# Fitting a nanobody to a Catalinimonas nucleotidyltransferase domain

How does a binder cover a surface that is part oily and part polar? Aromatic and aliphatic side chains favor burial, while charged groups and exposed backbone give up their water reluctantly unless they find new partners. This site, on a nucleotidyltransferase domain-containing protein from Catalinimonas, presents both kinds of chemistry. Our binder is a nanobody of 118 residues.

Target sequence: MKIHNNIPQQVKEAVLALDSEAEVVLFGSQARGDSHEESDWDFLIISDKLAQKEEKRRLRSVLLDMELQDEVIISQIVMTPNEWKRSTGMPLYEEITNEGQWV

Starting nanobody: QVQLQESGGGLVQAGGSLRLSCAASAADFGAAGMGWYRQAPGKERAAAAAAGLGGRTSAADSVKGRFTISRDNAKNTVYLQMNSLKPEDTAVYYCAAKWLGLGGKLYWGQGTQVTVSS

Co-folded model of the target and the binder:
């Protein structure tokens, strides 16, 4: 089985193909560097378009294909820019700003 | 409103060092991604070093090992330590900042000239 080499870049490319103005941030153990073999790849995606129900479903389908191909688990949170702004002071905001990685 | 002011540029001999500073006037400096870009004569502006989220830093291959970006959130200031300078490092150096949720928009300083003589 081929070792997957760049999950963050592949996710970024897939997301930007659906919305070229989206922002993608890796967080969680993969961003901190304390992951193990079975750790999820956690992403925050900021996009007005991809937060819509139909577009979110399309994104999930693309990510599922990547999960199957590379045998990884990709977990995503999609927020609009306004939802991100309103998250100031909440735990996820702190985790992203202290530990996240722009992809 | 975001304002960035660079300082520390000047004329230096090859092999020398300079330290650039960028003072930021912004309410949420700690959550910003900060970077240094440079534009050599006749060339496009290009990234030289970046300080991203989570304390991560990066540098372009052409300056890796010679340039170090750092930041002091208490002073709202980002620095670029430039060592082992070469004539090809001659450029206008710009401080830049961005925040998540603004569509990747970069805010720019006015620039500071660095000239490296042989």
């Amino acid at each position: 089985m081929k070792i997957h080499n760049n999950i963050p870049q592949q996710v970024k490319e897939a997301v930007l193909a659906l919305d070229s103005e989206a922002e993608v941030v890796l967080f969680g153990s993969q961003a901190r560097g304390d992951s193990h073999e079975e750790s999820d790849w956690d992403f925050l995606i900021i996009s007005d378009k991809l937060a819509q129900k139909e577009e979110k479903r399309r994104l999930r389908s693309v990510l599922l294909d990547m999960e199957l191909q590379d045998e990884v688990i990709i977990s995503q949170i999609v927020m609009t820019p306004n939802e991100w702004k309103r998250s100031t002071g909440m735990p996820l905001y702190e985790e992203i700003t202290n530990e996240g990685q722009w992809v | 409103q975001v304002q960035l002011q660079e300082s520390g540029g000047g004329l230096v001999q090859a092999g020398g060092s300079l330290r650039l500073s960028c003072a930021a006037s912004a309410a949420d400096f700690g959550a910003a991604g900060m970077g240094w870009y440079r534009q050599a004569p006749g060339k496009e502006r290009a990234a030289a070093a970046a300080a991203g989220l989570g304390g991560r830093t990066s540098a372009a291959d052409s300056v890796k090992g010679r340039f170090t970006i750092s930041r002091d959130n208490a002073k709202n200031t980002v620095y670029l330590q430039m060592n082992s300078l070469k004539p090809e490092d001659t450029a206008v150096y710009y401080c830049a900042a961005k925040w998540l949720g603004l569509g990747g928009k970069l805010y720019w300083g006015q620039g500071t000239q660095v000239t490296v003589s042989s």

Numbering is sequential along each chain, with no antibody scheme applied. Every structure and binding change here is a computational prediction rather than an observation.

In the starting model, the nanobody's D28, in CDR1, hydrogen-bonds to target Y93. From CDR2, L53 rests against target G100 and W102, G54 makes a backbone-to-backbone hydrogen bond with target T97, and R56 bonds to the backbone of target A31, E99 and G100 while lying against Q101. From CDR3, K98 leans on target W102, L100 sits among target V25, I46, W84 and W102, and the G101 backbone bonds to target E23.

Every mutation is in the nanobody, and each candidate is built on the running best and compared with it. We begin with the starting design in that role.

## 1. F29L and L53G

Tighter or looser binding after F29L and L53G?

Result: Much looser, by prediction. The starting design stays.

Binder F29 in CDR1 has no lasting target contact, whereas L53 covers target G100 and W102. Glycine removes that nonpolar cover, and the candidate has no reliable pose. Lost packing is a plausible cause, but F29 may also support its own loop, and the pair cannot be separated.

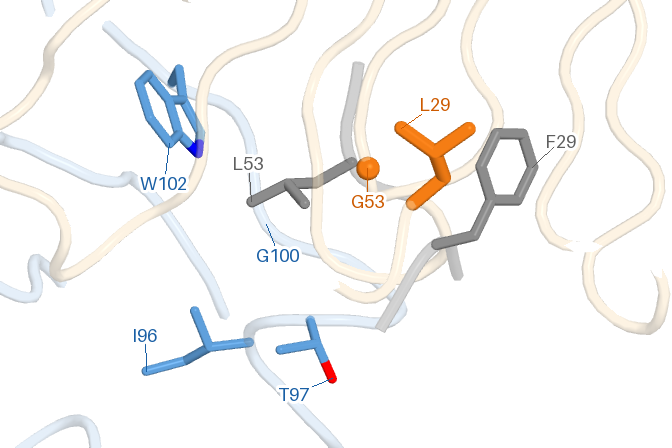
L53G and F29L near target I96, T97, G100 and W102, with old side chains gray, new ones orange and target residues blue. Dashes in these pictures mark polar contacts in a single prediction; the description keeps to bonds found in a majority of the models.

## 2. G54S

Were the binder to carry G54S, how would it fare against the running best?

Result: Far worse, the model predicts, so it is dropped.

Binder G54 pairs its backbone with that of target T97. With serine, the model finds no convincing placement. Such a close approach may leave no space for a side chain, or may need backbone angles that suit only glycine.

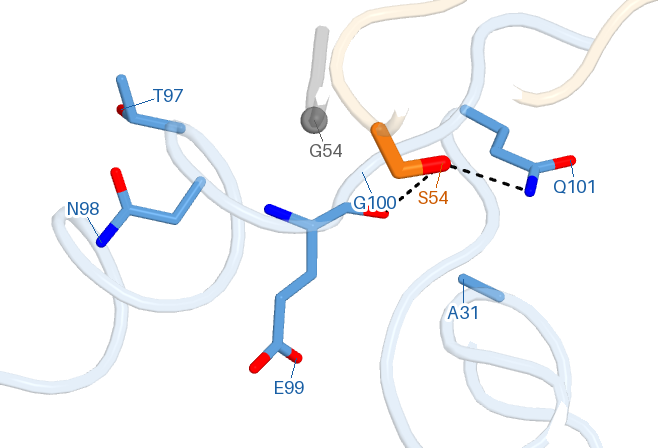
G54S beside target T97, N98, E99 and G100.

## 3. L100F

Is L100F likely to hurt the interaction?

Result: Yes, the predicted loss is large. Leucine stays.

Binder L100 occupies the hydrophobic patch formed by target V25, I46, W84 and W102. Phenylalanine is also hydrophobic, yet yields no dependable pose. Its larger, flat ring probably fits poorly where a branched side chain sits well.

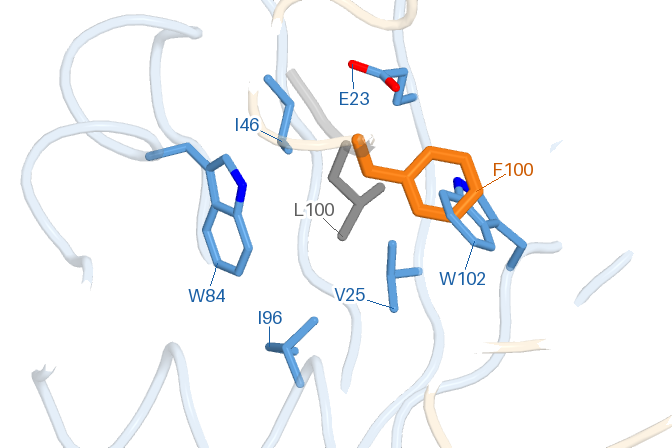
L100F laid onto the earlier design's pose, among target V25, I46, W84 and W102.

## 4. G33L and G104Y

What do G33L and G104Y do to affinity?

Result: They lower predicted affinity sharply, and neither is kept.

Binder G33 in CDR1 only brushes target W102, and G104 in CDR3 grazes target E23. With both enlarged, the pose becomes uncertain. Either could crowd the interface or reshape a loop.

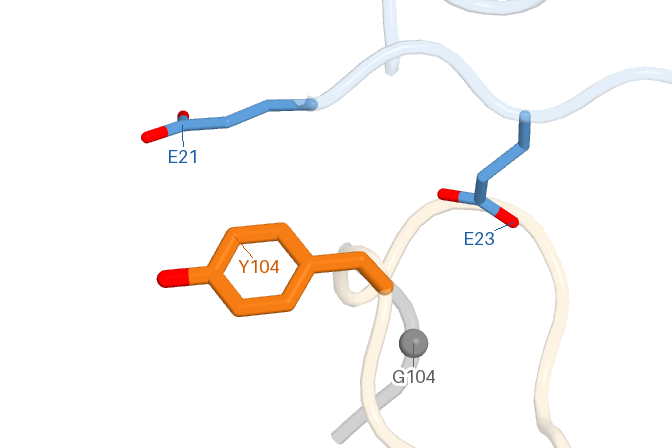
G104Y near target E21 and E23.

## 5. G30R

Does G30R make binding tighter or looser?

Result: Tighter, in the prediction. This becomes the running best.

Binder G30 in CDR1 holds on to nothing in the target. Arginine forms a salt bridge with target E94 and lies against T97, while the backbone of binder G103 gains a hydrogen bond to target E23. A long, positive side chain suits an acidic helix face, and the new charge pair probably drives the gain.

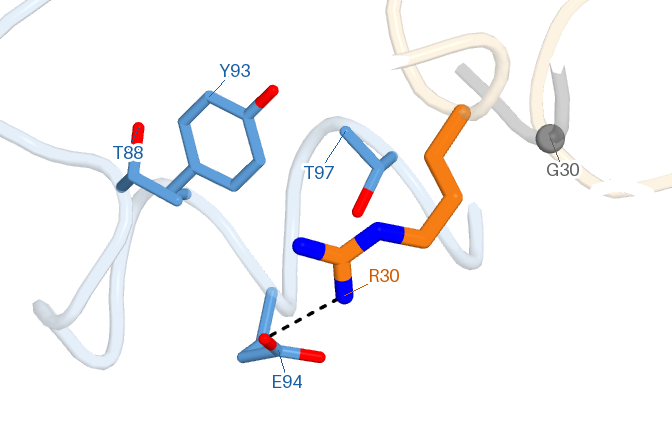
G30R with target Y93, E94 and T97.

## 6. R30I and A31S

How would a binder carrying R30I and A31S fare?

Result: Likely worse than the running best, which stands.

Isoleucine gives up the salt bridge to target E94 and the contact with T97. Binder A31 only skims the target, while serine there hydrogen-bonds to target Y93 and touches T97. Binder D28, meanwhile, stops packing against Y93. Serine's additions apparently fail to cover the losses, though its own effect is not isolated.

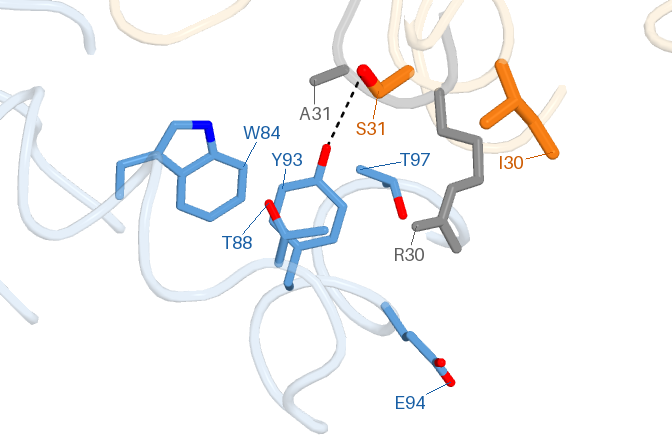
A31S and R30I near target Y93, E94 and T97.

## 7. L102A and G104H

Should we expect L102A and G104H to harm the interaction?

Result: No, it is predicted to stay about the same. The running best is unchanged.

In CDR3, binder L102 grazes target E23 and K85, and alanine still grazes E23. Histidine at 104 reaches further than glycine, resting on target E21 and hydrogen-bonding to the A22 backbone. Why no gain? Contacts at the rim may barely repay the cost of displacing water, or the mutations may offset each other.

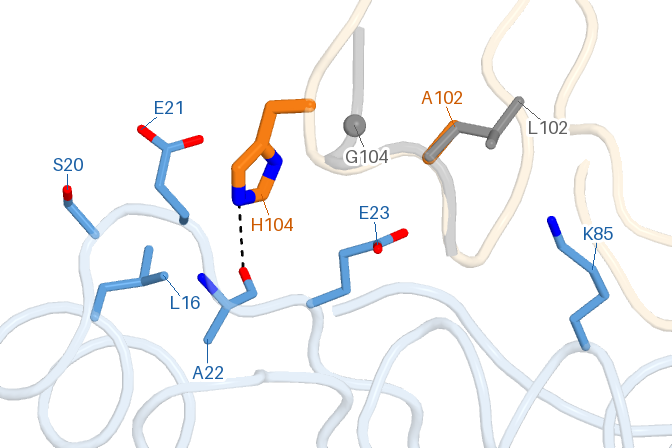
G104H and L102A near target E21, A22, E23 and K85.

## 8. L53V

What does L53V do to affinity?

Result: It lowers predicted affinity, so leucine remains.

The shorter valine touches target T97 instead of G100 and W102. Binder R56 also loses its hydrogen bonds to the backbone of target E99 and G100. Leucine's reach thus seems to matter both for its own packing and for positioning its CDR2 neighbor.

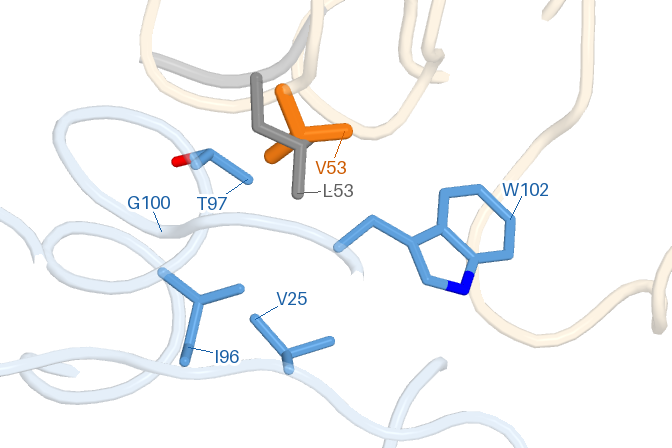
L53V with target T97, G100 and W102.

## 9. D28N and R56K

Tighter or looser with D28N and R56K?

Result: Looser, as modelled. Neither is carried forward.

Asparagine keeps the hydrogen bond to target Y93 but loses aspartate's packing against it. Lysine keeps the bond to the target A31 backbone and the contact with Q101, but misses E99 and G100. Arginine's broad guanidinium group can span several backbone carbonyls more readily than lysine's amine, a likely explanation, although D28N may contribute.

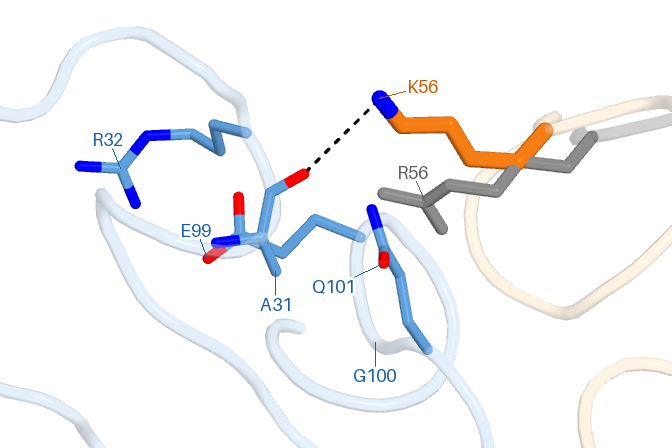
R56K near target A31, E99, G100 and Q101.

## 10. G101R and G103D

Were the binder to carry G101R and G103D, how would it compare?

Result: Much worse, by prediction, and both glycines stay.

Both CDR3 glycines bond through their backbones to target E23, and the candidate has no trustworthy pose. Side chains may distort this turn, and aspartate would bring negative charge close to a glutamate. Either mutation could be responsible.

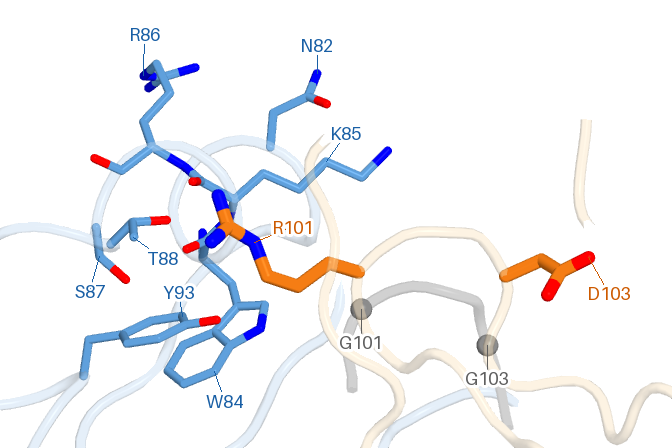
G101R and G103D laid onto the earlier design's pose, near target W84, K85 and Y93.

## 11. K98R and L102G

Are K98R and L102G likely to hurt?

Result: No, they are predicted to help. The pair joins the running best.

Binder R98 lies against target W102, as lysine does, and G102 retains only a glancing contact with target E23. The contacts do not explain the gain. Arginine may sit better on an aromatic ring, or glycine may ease the CDR3 turn, but neither earns individual credit.

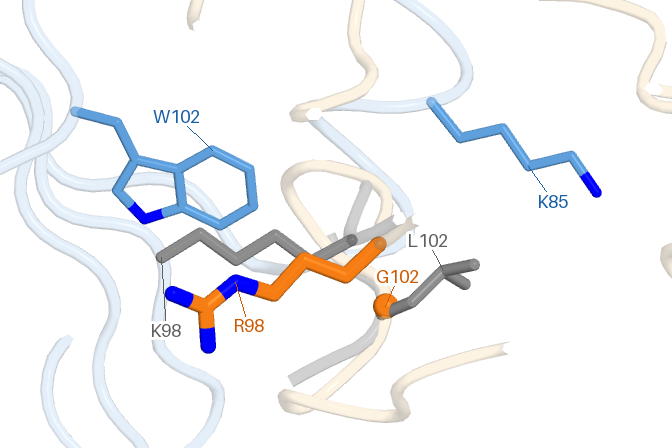
K98R and L102G with target K85 and W102.

## 12. M34V and L106E

What do M34V and L106E do to affinity?

Result: They raise predicted affinity, and both are carried forward.

Neither binder position, 34 in CDR1 or 106 in CDR3, has a persistent target contact before or after. Binder G103 even loses its hydrogen bond to target E23. An indirect effect on loop shape is possible, but the contacts offer no explanation.

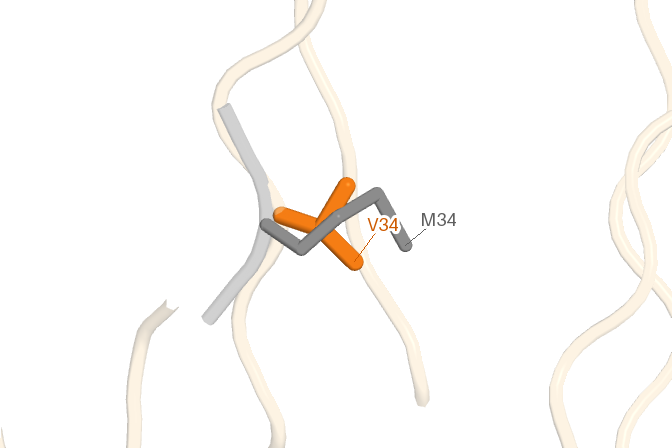
M34V, with no target residue close enough to be drawn.

## 13. G33D and G101L

Is binding tighter or looser after G33D and G101L?

Result: Far looser, the model says. The running best holds.

Binder G33 lies just within reach of target W102, and G101 supplies a backbone bond to target E23. The candidate cannot be placed with confidence. A carboxylate beside tryptophan may be costly to bury, and leucine may disturb the turn, but their effects are entangled.

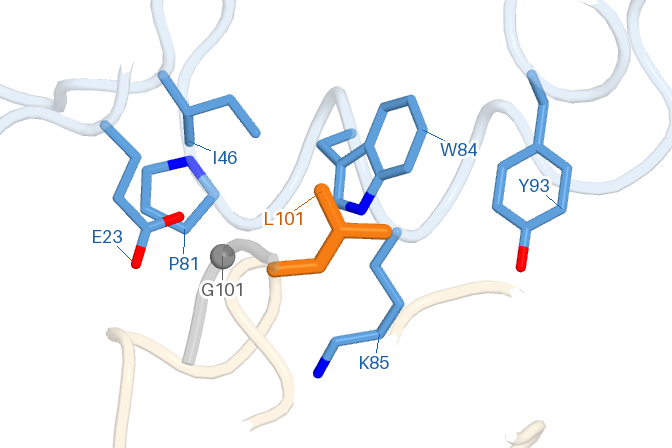
G101L laid onto the earlier design's pose, near target E23, P81, W84 and K85.

## 14. L100F and G101Y

How would the binder fare with L100F and G101Y?

Result: Likely far worse than the running best, so both are discarded.

In the running best, binder L100 adds a backbone hydrogen bond with target W84 to its hydrophobic packing, next to the G101 bond with target E23. With adjacent aromatic rings, no clear pose emerges. L100F alone does this in candidate 3, so we learn little about tyrosine.

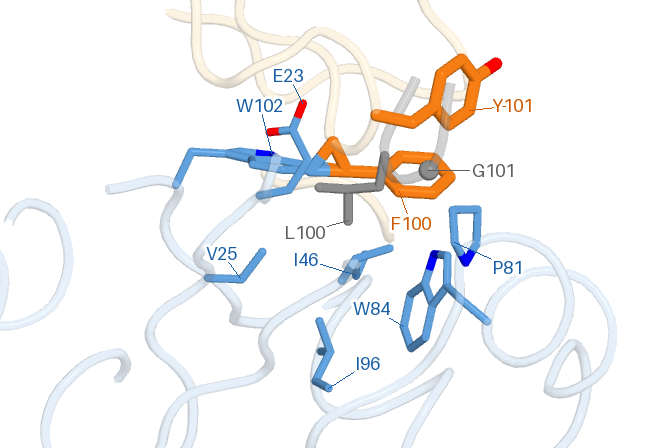
L100F and G101Y among target E23, V25, I46, W84 and W102.

## 15. L53Y and L100I

Would L53Y and L100I damage the interaction?

Result: Yes, severely, according to the prediction. Both leucines stay.

Both binder leucines press on target W102, and replacing them leaves the pose unresolved. Tyrosine adds bulk, while isoleucine moves the branch point toward the backbone. Either could spoil a close fit.

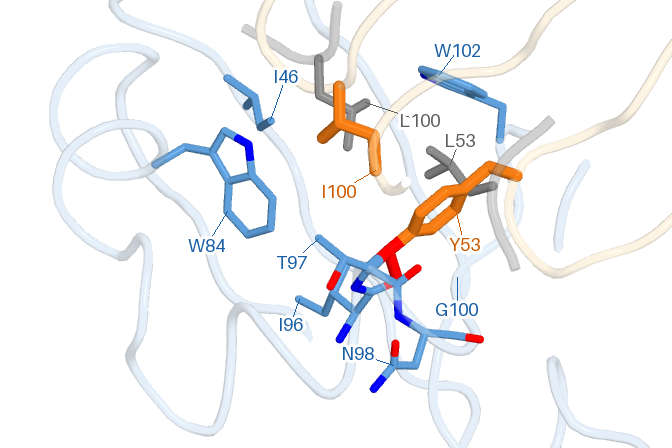
L100I and L53Y near target I46, W84, G100 and W102.

## 16. R30I

What does R30I alone do to affinity?

Result: It lowers predicted affinity greatly. Arginine remains.

Isoleucine still touches target T97 but cannot pair with E94, and binder D28 loses its hydrogen bond to target Y93. Packing alone appears insufficient here. The drop exceeds that of candidate 6, but the backgrounds differ, so we cannot conclude that A31S cushions it.

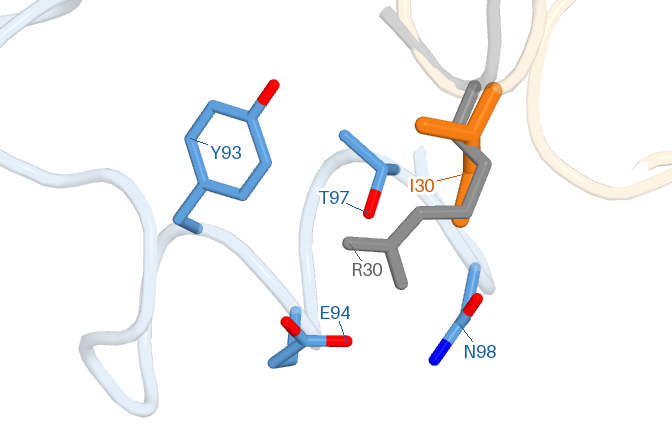
R30I with target Y93, E94 and T97.

## 17. G101W

Tighter or looser after G101W?

Result: Looser, in the model, so glycine is retained.

Tryptophan finds room against target P81, W84 and K85, but the backbone bond to target E23 disappears. Binder L100 loses its bond to target W84, R30 leaves target T97, and L53 trades target G100 for V25. A large side chain can evidently be accommodated, but seemingly by shifting the nanobody away from better contacts.

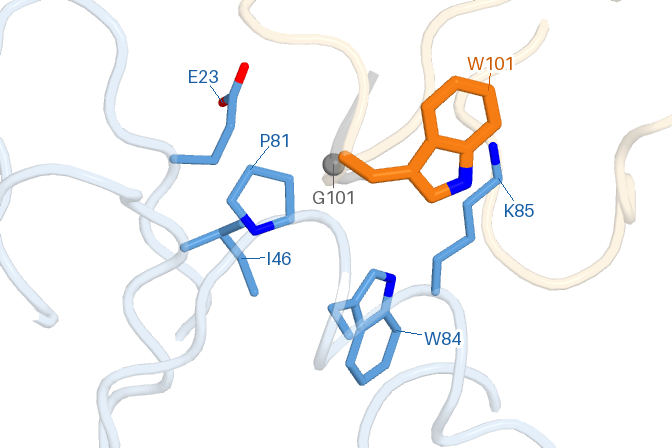
G101W near target E23, P81, W84 and K85.

## 18. R30Q and L53V

Were the binder to carry R30Q and L53V, how would it do?

Result: Far worse, by prediction. Neither is adopted.

Neutral glutamine cannot reproduce arginine's salt bridge with target E94, and valine by itself already loses target G100 and W102 in candidate 8. Together they give no credible pose, perhaps because CDR1 and CDR2 loosen at once.

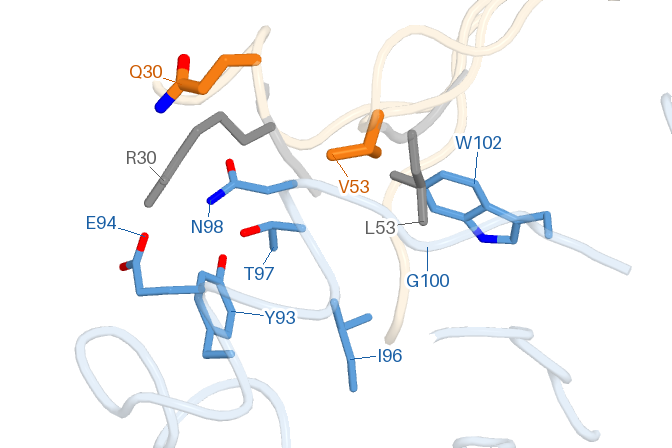
L53V and R30Q near target E94, T97, G100 and W102.

## 19. R30N and R56N

Are R30N and R56N likely to hurt the interaction?

Result: Yes, the predicted harm is large. Both arginines stay.

Binder N30 keeps contact with target T97 but has no salt bridge to E94. Binder N56 merely brushes target G100 and Q101, without arginine's hydrogen bonds to their stretch of the target or to A31. Asparagine probably lacks the necessary reach and charge, though the loss cannot be divided between the positions.

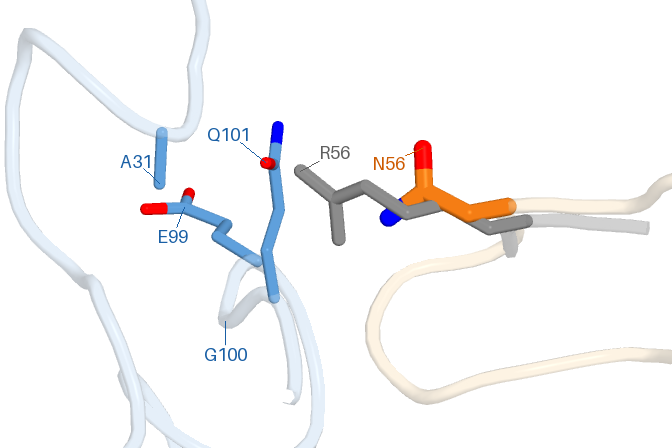
R56N with target A31, E99, G100 and Q101.

## What does this target want from a binder?

The overall best is candidate 12, carrying G30R, M34V, K98R, L102G and L106E. It is predicted to bind far better than the starting design, and its modelled interface is confident.

Final nanobody: QVQLQESGGGLVQAGGSLRLSCAASAADFRAAGVGWYRQAPGKERAAAAAAGLGGRTSAADSVKGRFTISRDNAKNTVYLQMNSLKPEDTAVYYCAARWLGGGGKEYWGQGTQVTVSS

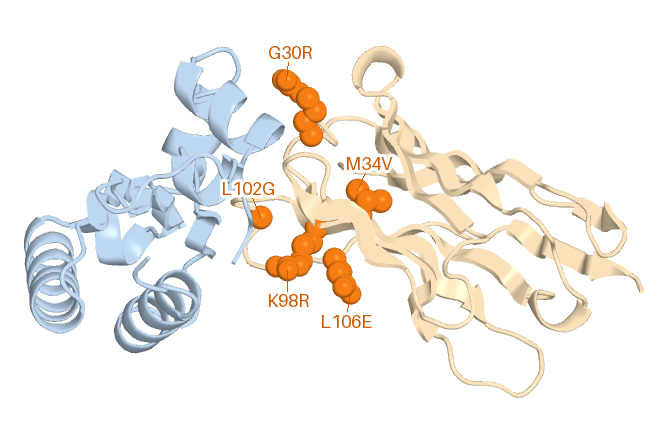
The whole final complex, with the target pale blue, the binder pale orange and side chains that differ from the start as orange spheres.

The predictions favor a closely fitted hydrophobic center. Binder L100 fills the patch of target V25, I46, W84 and W102, L53 covers target G100 and W102, and R98 also rests on that tryptophan. Shape matters here: phenylalanine at 100 and valine at 53 each weaken predicted binding.

Around that center, they favor long, positive side chains, with binder R30 pairing with target E94 and R56 reaching the backbone of target A31, E99 and G100. Binder D28 and A31 attend to target Y93, by hydrogen bond and packing respectively. Glycine is preferred at binder 54 and 101, where the backbone itself bonds to target T97 and E23. The gains involving positions 34, 98, 102 and 106 come in pairs and remain unexplained.

The predictions argue against shortening or neutralizing the arginines at 30 and 56, reshaping the leucines at 53 and 100, and adding side chains at 54 and 101, or, on evidence from paired mutations only, at 33. They favor a new contact only when it is worth more than the contacts it displaces.